Designing a nanobody against ribosome-binding factor A

The target is ribosome-binding factor A from Bryobacterales, possibly a single domain of it: MDELRTRRVSETMREELSELIRFESSDPRLAEVDVTEVIVASDLRRADVLVSLPPGEAARQAALEGLEHARGYLKRQLAQRIDVHRMPELRFVPDSETSGAPLGRLLRRIRRGRPREDAPGKPE

The starting nanobody, numbered sequentially rather than by an antibody scheme: QVKLEESGGGLVQAGGSLRLSCAASGSISSFNYMGWFRQAPGKEREFVADINIRHDIPYYADSVKGRFTIYRDNYKNTVYLQMNSLKPEDTAVYYCNAHDRRDNKDYWGQGTQVTVSS

Computed backbone of the complex, before any changes:
């Protein structure tokens, strides 16, 4: 029902959070953090922010602590970039699938520009 | 202020092709999605395809994957829907849609009829 709207909001939040973390954070604990996916609840109360973290338990824990420290700032900055009727609470979730080789998967996605299975290709 | 002008609808035989166009004008700089919905008589309007304006990433309803292609002119505010291998069940009024992230509103064109005869 709200699947279209939820997908669109999730994709937009991923883009904006990635930019905020990558270009506007000065916290060194976040330097190797990438946002891989955002999953927004259909009622907009919560957003699970899947993140790629640096290897090693201590570095992972430091990155998660840095994310939690920045949570309020990220939410406020996001609220200035996206107009939704409710700004969800952010929950940061390690994306274990991407911890080992996240760059390769991301680079392939950027290089293509679109999902392979959903894009039959341009006409002539 | 925002106008979506559709073109390209018509009558075509099954197996044929059509290309729909939607030209957007007015205060459109904050659009984040443009795309197409359709509505057959007696049915609810359904999603067909859209494209993310920032990344040019397309998304398709399952019923049209592999037959329809959405794409955009990079320097113009025009979105195209190439419809190939058309079937009678594709018969509907097709509506251009745009989503504006600044005011969180959807904008709609007037619709263009696509009729696929068997």
């Amino acid at each position: 029902m709200d699947e279209l709207r939820t997908r669109r909001v999730s994709e937009t939040m991923r883009e904006e959070l990635s930019e905020l973390i990558r270009f506007e954070s000065s916290d060194p604990r976040l330097a190797e953090v990438d946002v891989t996916e955002v999953i927004v609840a259909s009622d907009l109360r919560r957003a699970d922010v899947l993140v790629s973290l640096p290897p090693g338990e201590a570095a992972r824990q430091a990155a998660l602590e840095g994310l939690e420290h920045a949570r309020g700032y990220l939410k406020r900055q996001l609220a200035q970039r996206i107009d939704v009727h409710r700004m969800p609470e952010l929950r940061f979730v390690p994306d274990s699938e991407t911890s080992g080789a996240p760059l390769g998967r991301l680079l392939r996605r950027i290089r293509r520009g679109r999902p392979r299975e959903d894009a039959p290709g341009k006409p002539e | 202020q925002v106008k979506l002008e559709e073109s390209g609808g018509g009558l075509v035989q099954a197996g044929g092709s059509l290309r729909l166009s939607c030209a957007a004008s007015g205060s459109i700089s904050s659009f984040n999605y443009m795309g197409w919905f359709r509505q057959a008589p007696g049915k609810e309007r359904e999603f067909v395809a859209d494209i993310n304006i920032r990344h040019d990433i397309p998304y398709y309803a399952d019923s049209v994957k592999g037959r329809f292609t959405i794409y955009r002119d990079n320097y113009k505010n025009t979105v195209y829907l190439q419809m190939n291998s058309l079937k009678p069940e594709d018969t509907a009024v097709y509506y251009c849609n745009a989503h504006d992230r600044r005011d969180n509103k959807d904008y709609w064109g007037q619709g263009t009829q696509v009729t696929v005869s068997s």

None of these nanobodies has been made or tested, and all structures and effects on binding are computed predictions.

Round 1. What happens when the binder's CDR2 receives His55Arg?

Result: Predicted affinity is essentially unchanged. His55 rests against target Glu15, whereas in a shifted pose the arginine lies near target Arg14, another positive charge. The substitution is not kept.

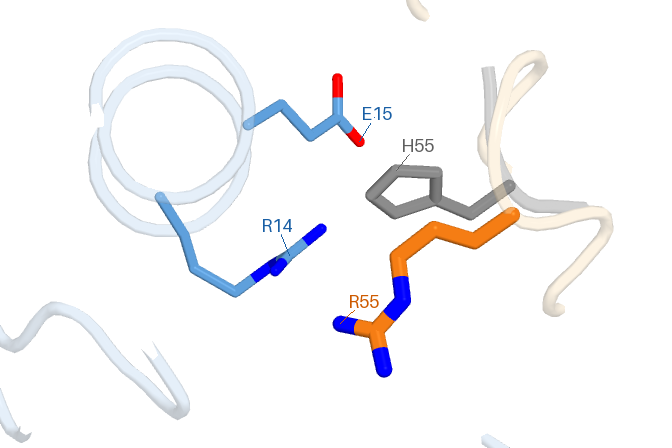
His55Arg near target Arg14 and Glu15, with the old side chain gray, the new one orange and target residues blue. The close-ups each come from a single predicted structure, whose polar contacts are dashed; the discussion ignores those that don't recur across predictions.

Round 2. How does the binder fare with Asp56Glu and Tyr59Thr in CDR2, plus Arg102Tyr in CDR3?

Result: It ranks lower, and no reliable pose emerges. In the parent sequence, Tyr59 lies against target Arg7, while Asp56 and Arg102 only graze the target. Threonine may be too short to replace the ring, but the three substitutions cannot be separated. All are dropped.

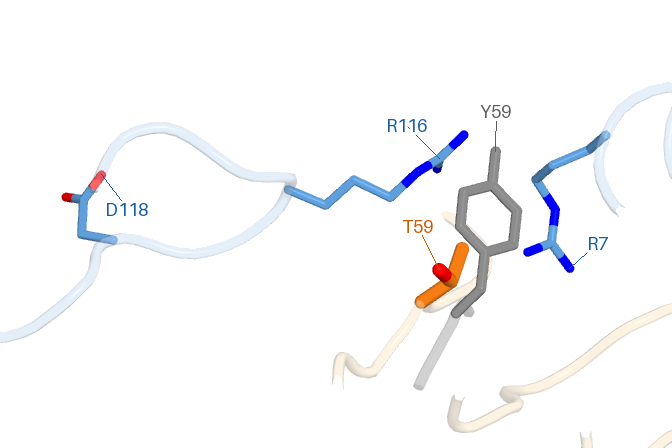
Tyr59Thr with target Arg7, Arg116 and Asp118.

Round 3. What does Pro58Lys do in CDR2?

Result: It is predicted to destabilize the complex. Pro58 sits against target Arg114, and the variant cannot be placed with confidence. Lysine may be repelled by that arginine, or the loop may need proline's rigidity. Proline stays.

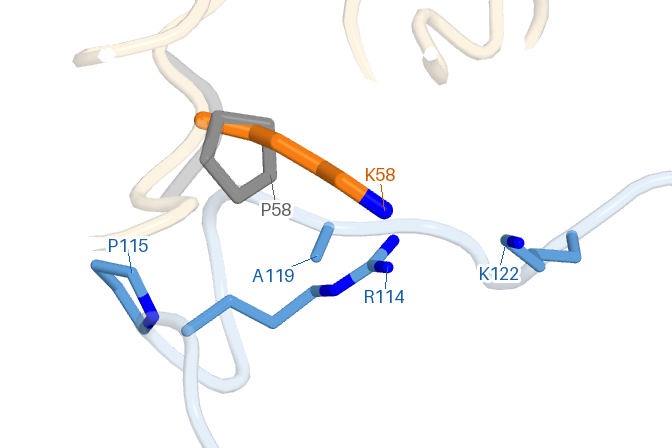
Pro58Lys laid onto the earlier design's pose, with target Arg114, Pro115, Ala119 and Lys122.

Round 4. What follows from Tyr33Phe, which removes a hydroxyl from CDR1?

Result: Predicted affinity is higher. Tyr33 packs against target Arg8 and hydrogen-bonds to Glu11. The pose adjusts, and Phe33 packs against both. This suggests that the ring, lying along the carbon stems of these charged side chains, matters more than the hydrogen bond. This variant becomes the parent sequence.

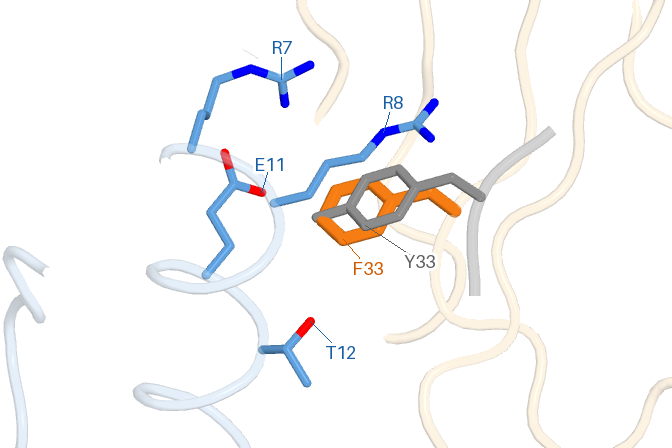
Tyr33Phe among target Arg7, Arg8, Glu11 and Thr12.

Round 5. What comes of Phe33Leu in CDR1 with Arg54Lys and Pro58Ser in CDR2?

Result: The predicted effect is strongly negative, and the binding mode becomes uncertain. In the parent, Phe33 covers target Arg8 and Glu11, Arg54 forms salt bridges with Glu15, Glu16 and Glu19, and Pro58 touches Gly121. Losing the flat ring is one possible cause among several. The parent is retained.

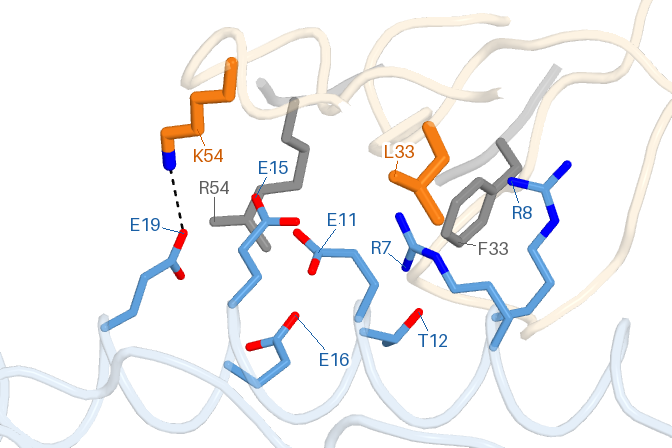
Arg54Lys and Phe33Leu with target Arg8, Glu11, Glu15, Glu16 and Glu19.

Round 6. How do Phe33Tyr in CDR1, His55Tyr in CDR2 and Asp103Ala in CDR3 act together?

Result: The variant ranks far lower and has no dependable pose. It undoes round 4, replaces the histidine beside target Glu15 and removes an aspartate that brushes Asp83. The restored hydroxyl probably contributes, though its share is unknown. Nothing carries forward.

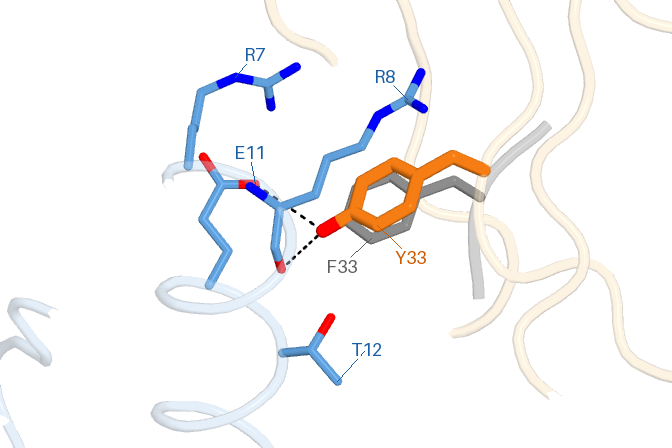
Phe33Tyr beside target Arg7, Arg8, Glu11 and Thr12.

Round 7. What about Phe33Tyr and Pro58Lys with Asn104Arg in CDR3?

Result: Predicted affinity is much lower, and the model settles on no trustworthy arrangement. The parent's Asn104 hydrogen-bonds to the backbone of target Asp83. Tyrosine at 33 and lysine at 58 have each fared worse in single comparisons, so little can be concluded about Arg104. The set is discarded.

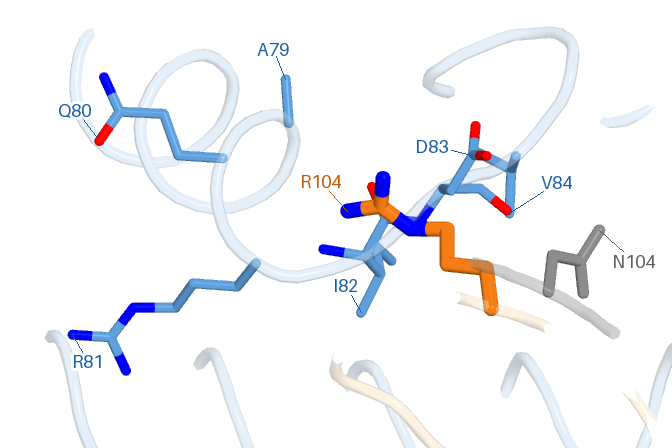
Asn104Arg laid onto the earlier design's pose, beside the target stretch from Ala79 to Val84.

Round 8. What is the effect of Arg54Val and His55Arg in CDR2 with Asn104Leu in CDR3?

Result: Together they are predicted to stabilize the complex. The binder repositions, and Val54 gives up the arginine's salt bridges, keeping only faint contact with target Arg14 and Glu15. Arg55, though still close to Arg14, pairs with target Glu11 and Glu37 and hydrogen-bonds to the Thr36 backbone. Leu104 trades the asparagine's hydrogen bond for packing against target Ile82 and Asp83, and binder Arg101 gains a salt bridge to Glu15.

His55Arg alone was neutral in round 1, so any benefit from it seems to depend on context. All three enter the parent sequence.

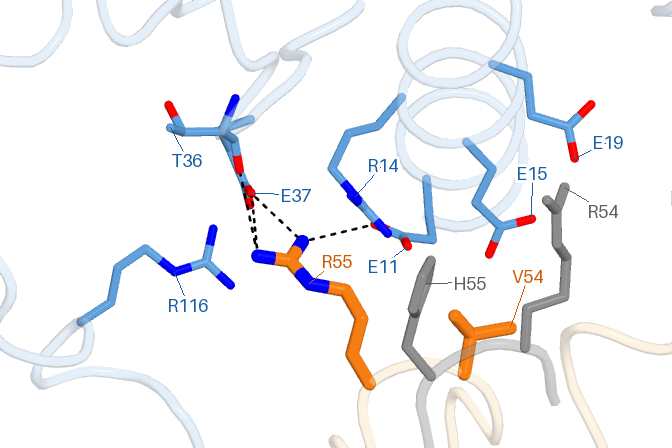
His55Arg and Arg54Val with target Glu11, Arg14, Glu15, Glu19, Thr36 and Glu37.

Round 9. How does the complex respond to Asp56Gly in CDR2 with His99Phe and Asp106Glu in CDR3?

Result: The variant is superior by the score. His99 and Asp106 scarcely reach target Arg8, but Phe99 packs against it and the longer Glu106 forms a salt bridge with it. As the pose moves, the backbones of binder Arg102 and Leu104 hydrogen-bond to target Asp83 and Arg5, respectively. Gly56 forfeits a salt bridge to target Lys122, and Arg55 loses Glu37. Enclosing Arg8 plausibly outweighs these losses, although no substitution is isolated. All three are kept.

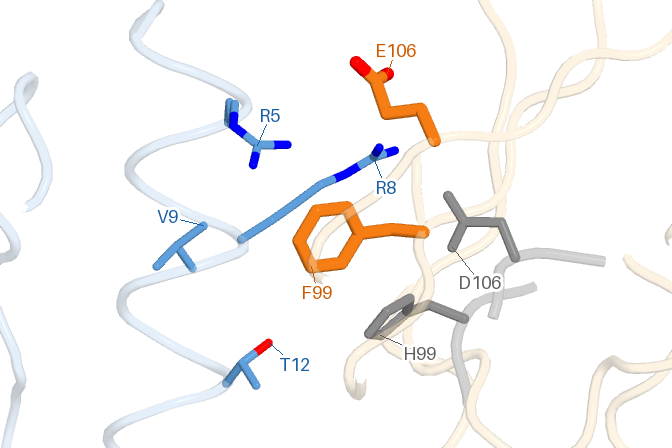
His99Phe and Asp106Glu with target Arg5, Arg8, Val9 and Thr12.

Round 10. What does Ile57Ser change in CDR2?

Result: The predicted effect is neutral. Ile57 only skims target Glu117, and serine finds no lasting partner in the shifted pose, so this side chain appears to contribute little. The parent keeps isoleucine.

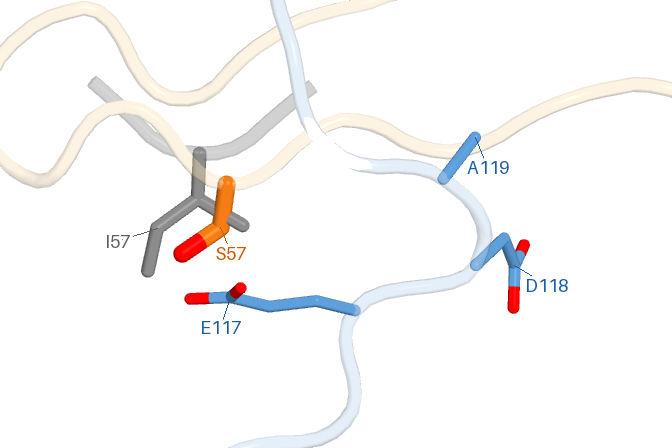
Ile57Ser near target Glu117, Asp118 and Ala119.

Round 11. What happens with Arg55Tyr in CDR2?

Result: The variant ranks about level with the parent. Tyrosine removes the positive charge near target Arg14 and, with some repositioning, leans on Glu15. Position 55 seems to tolerate quite different side chains. Arginine remains.

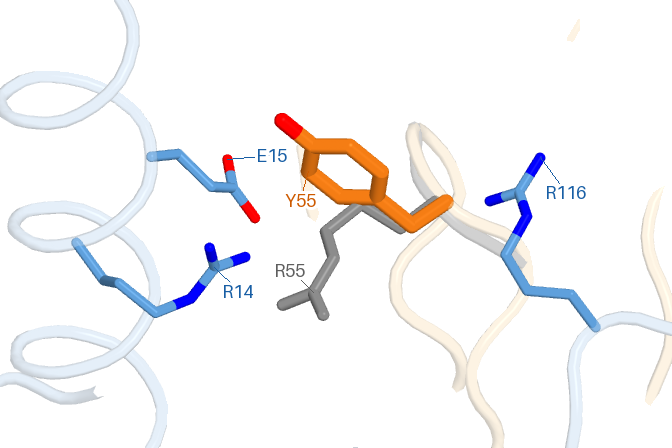
Arg55Tyr with target Arg14, Glu15 and Arg116, the old binder laid onto the new pose.

Round 12. What do Asn52Phe in CDR2 and Phe99His and Asp103Ser in CDR3 do together?

Result: They are predicted to destabilize the complex severely. Phe52 lies against target Glu11 but cannot make the asparagine's hydrogen bond to Glu15. His99 still touches Arg8, and Ser103, like the aspartate, stays marginal near Asp83. The pose changes, and binder Leu104 loses its backbone bond to target Arg5. The lost hydrogen bonds may explain the drop, but no single substitution can be blamed. None is adopted.

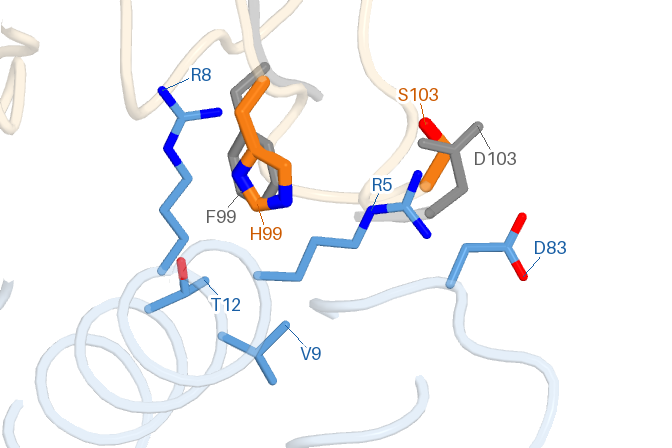
Phe99His and Asp103Ser with target Arg5, Arg8, Val9, Thr12 and Asp83.

Round 13. What does Ser30Arg do in CDR1?

Result: Predicted affinity is higher. Neither serine nor arginine touches the target consistently, so the contacts do not explain the gain. Arg30 joins the parent sequence.

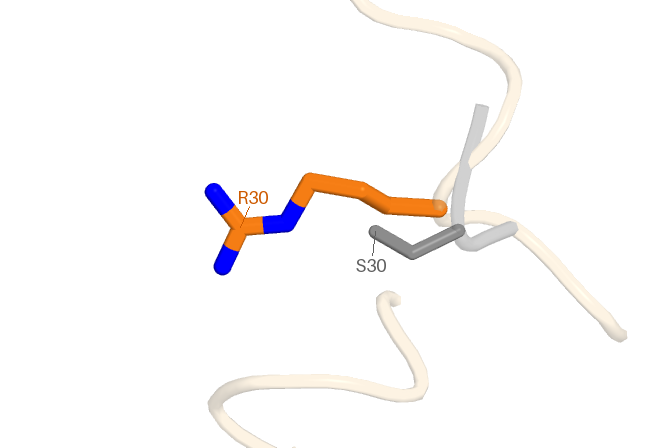
Ser30Arg, with the old binder laid onto the new pose and no target residue close enough to draw.

Round 14. What follows from Tyr59Lys in CDR2 with Arg101Val and Leu104Met in CDR3?

Result: The variant is far inferior by the score. Lys59 still meets target Arg7, but brings a positive charge to it. Val101 packs against target Val9 and Thr12, which Leu104 covers in the parent along with Ile82 and Val84. Met104 reaches Arg5, Val9 and Val84, without leucine's backbone hydrogen bond.

In the altered pose, binder Glu106 switches from target Arg8 to Arg5, Asn32 loses its hydrogen bond to Glu15, and Arg55 loses a salt bridge to Glu11. The new packing apparently cannot repay this disruption. The parent stands.

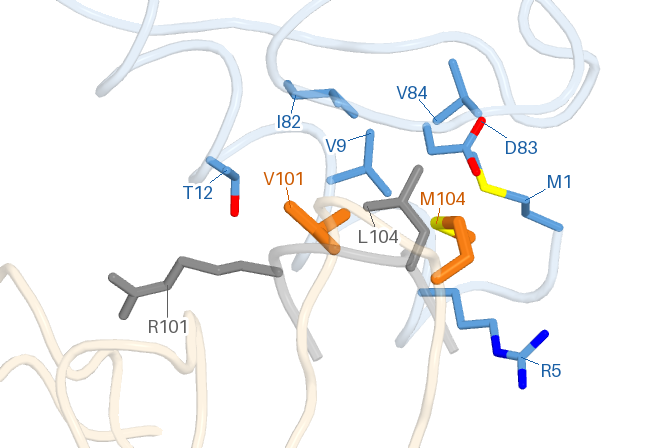
Leu104Met and Arg101Val with target Arg5, Val9, Thr12, Ile82 and Val84.

Round 15. What is the effect of Phe99Tyr, which adds a hydroxyl in CDR3?

Result: The variant ranks lower. The ring still packs against target Arg8, but the pose shifts and binder Leu104 loses contact with Val9. Accommodating the hydroxyl may disturb that neighboring packing. Phenylalanine is retained.

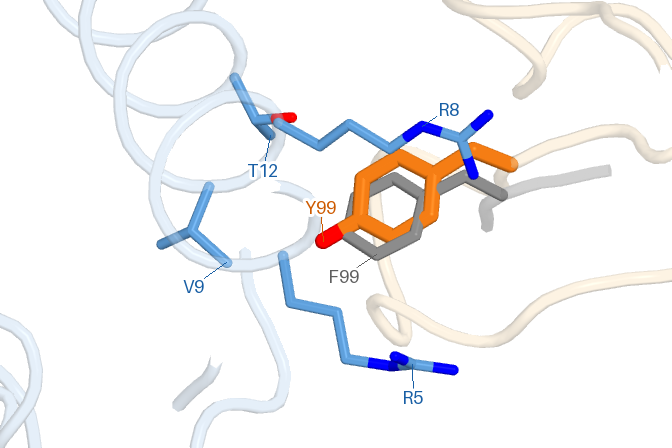
Phe99Tyr among target Arg5, Arg8, Val9 and Thr12.

The best design comes from round 13 and ranks far higher than the start, with a confidently predicted interface. It carries Ser30Arg, Tyr33Phe, Arg54Val, His55Arg, Asp56Gly, His99Phe, Asn104Leu and Asp106Glu.

Its sequence is: QVKLEESGGGLVQAGGSLRLSCAASGSISRFNFMGWFRQAPGKEREFVADINIVRGIPYYADSVKGRFTIYRDNYKNTVYLQMNSLKPEDTAVYYCNAFDRRDLKEYWGQGTQVTVSS

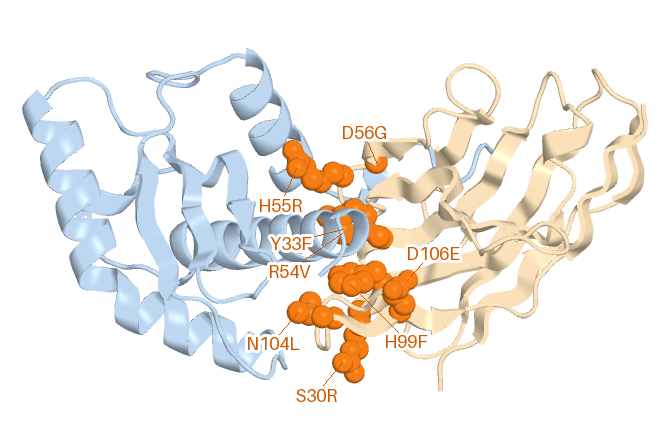
The whole final complex, with the target pale blue, the binder pale orange and side chains that differ from the start as orange spheres.

The predictions favor a binder that surrounds Arg8 on the target's N-terminal helix. Phenylalanines at binder positions 33 and 99 pack against it, acidic side chains at 50 and 106 pair with its charge, and Asn97 hydrogen-bonds to it. Asp50 and Tyr59 also engage target Arg7, while framework Phe37 and Phe47 cover Leu4.

Nearby, the favored design places hydrophobic Leu104 against target Val9, Thr12, Ile82 and Val84, and the CDR3 backbone hydrogen-bonds to Arg5 and Asp83. Polar side chains serve the helix's acidic stretch: binder Asn32 bonds to target Thr12 and Glu15, and Asn52 and Arg55 to Glu11. Positions 55 and 57 look tolerant, and Arg30 is favored for no visible reason.

The predictions argue against tyrosine at 33 or 99 and lysine at 58. Replacing Asn52, Tyr59 or Leu104 also looks risky, though that evidence comes only from combined substitutions.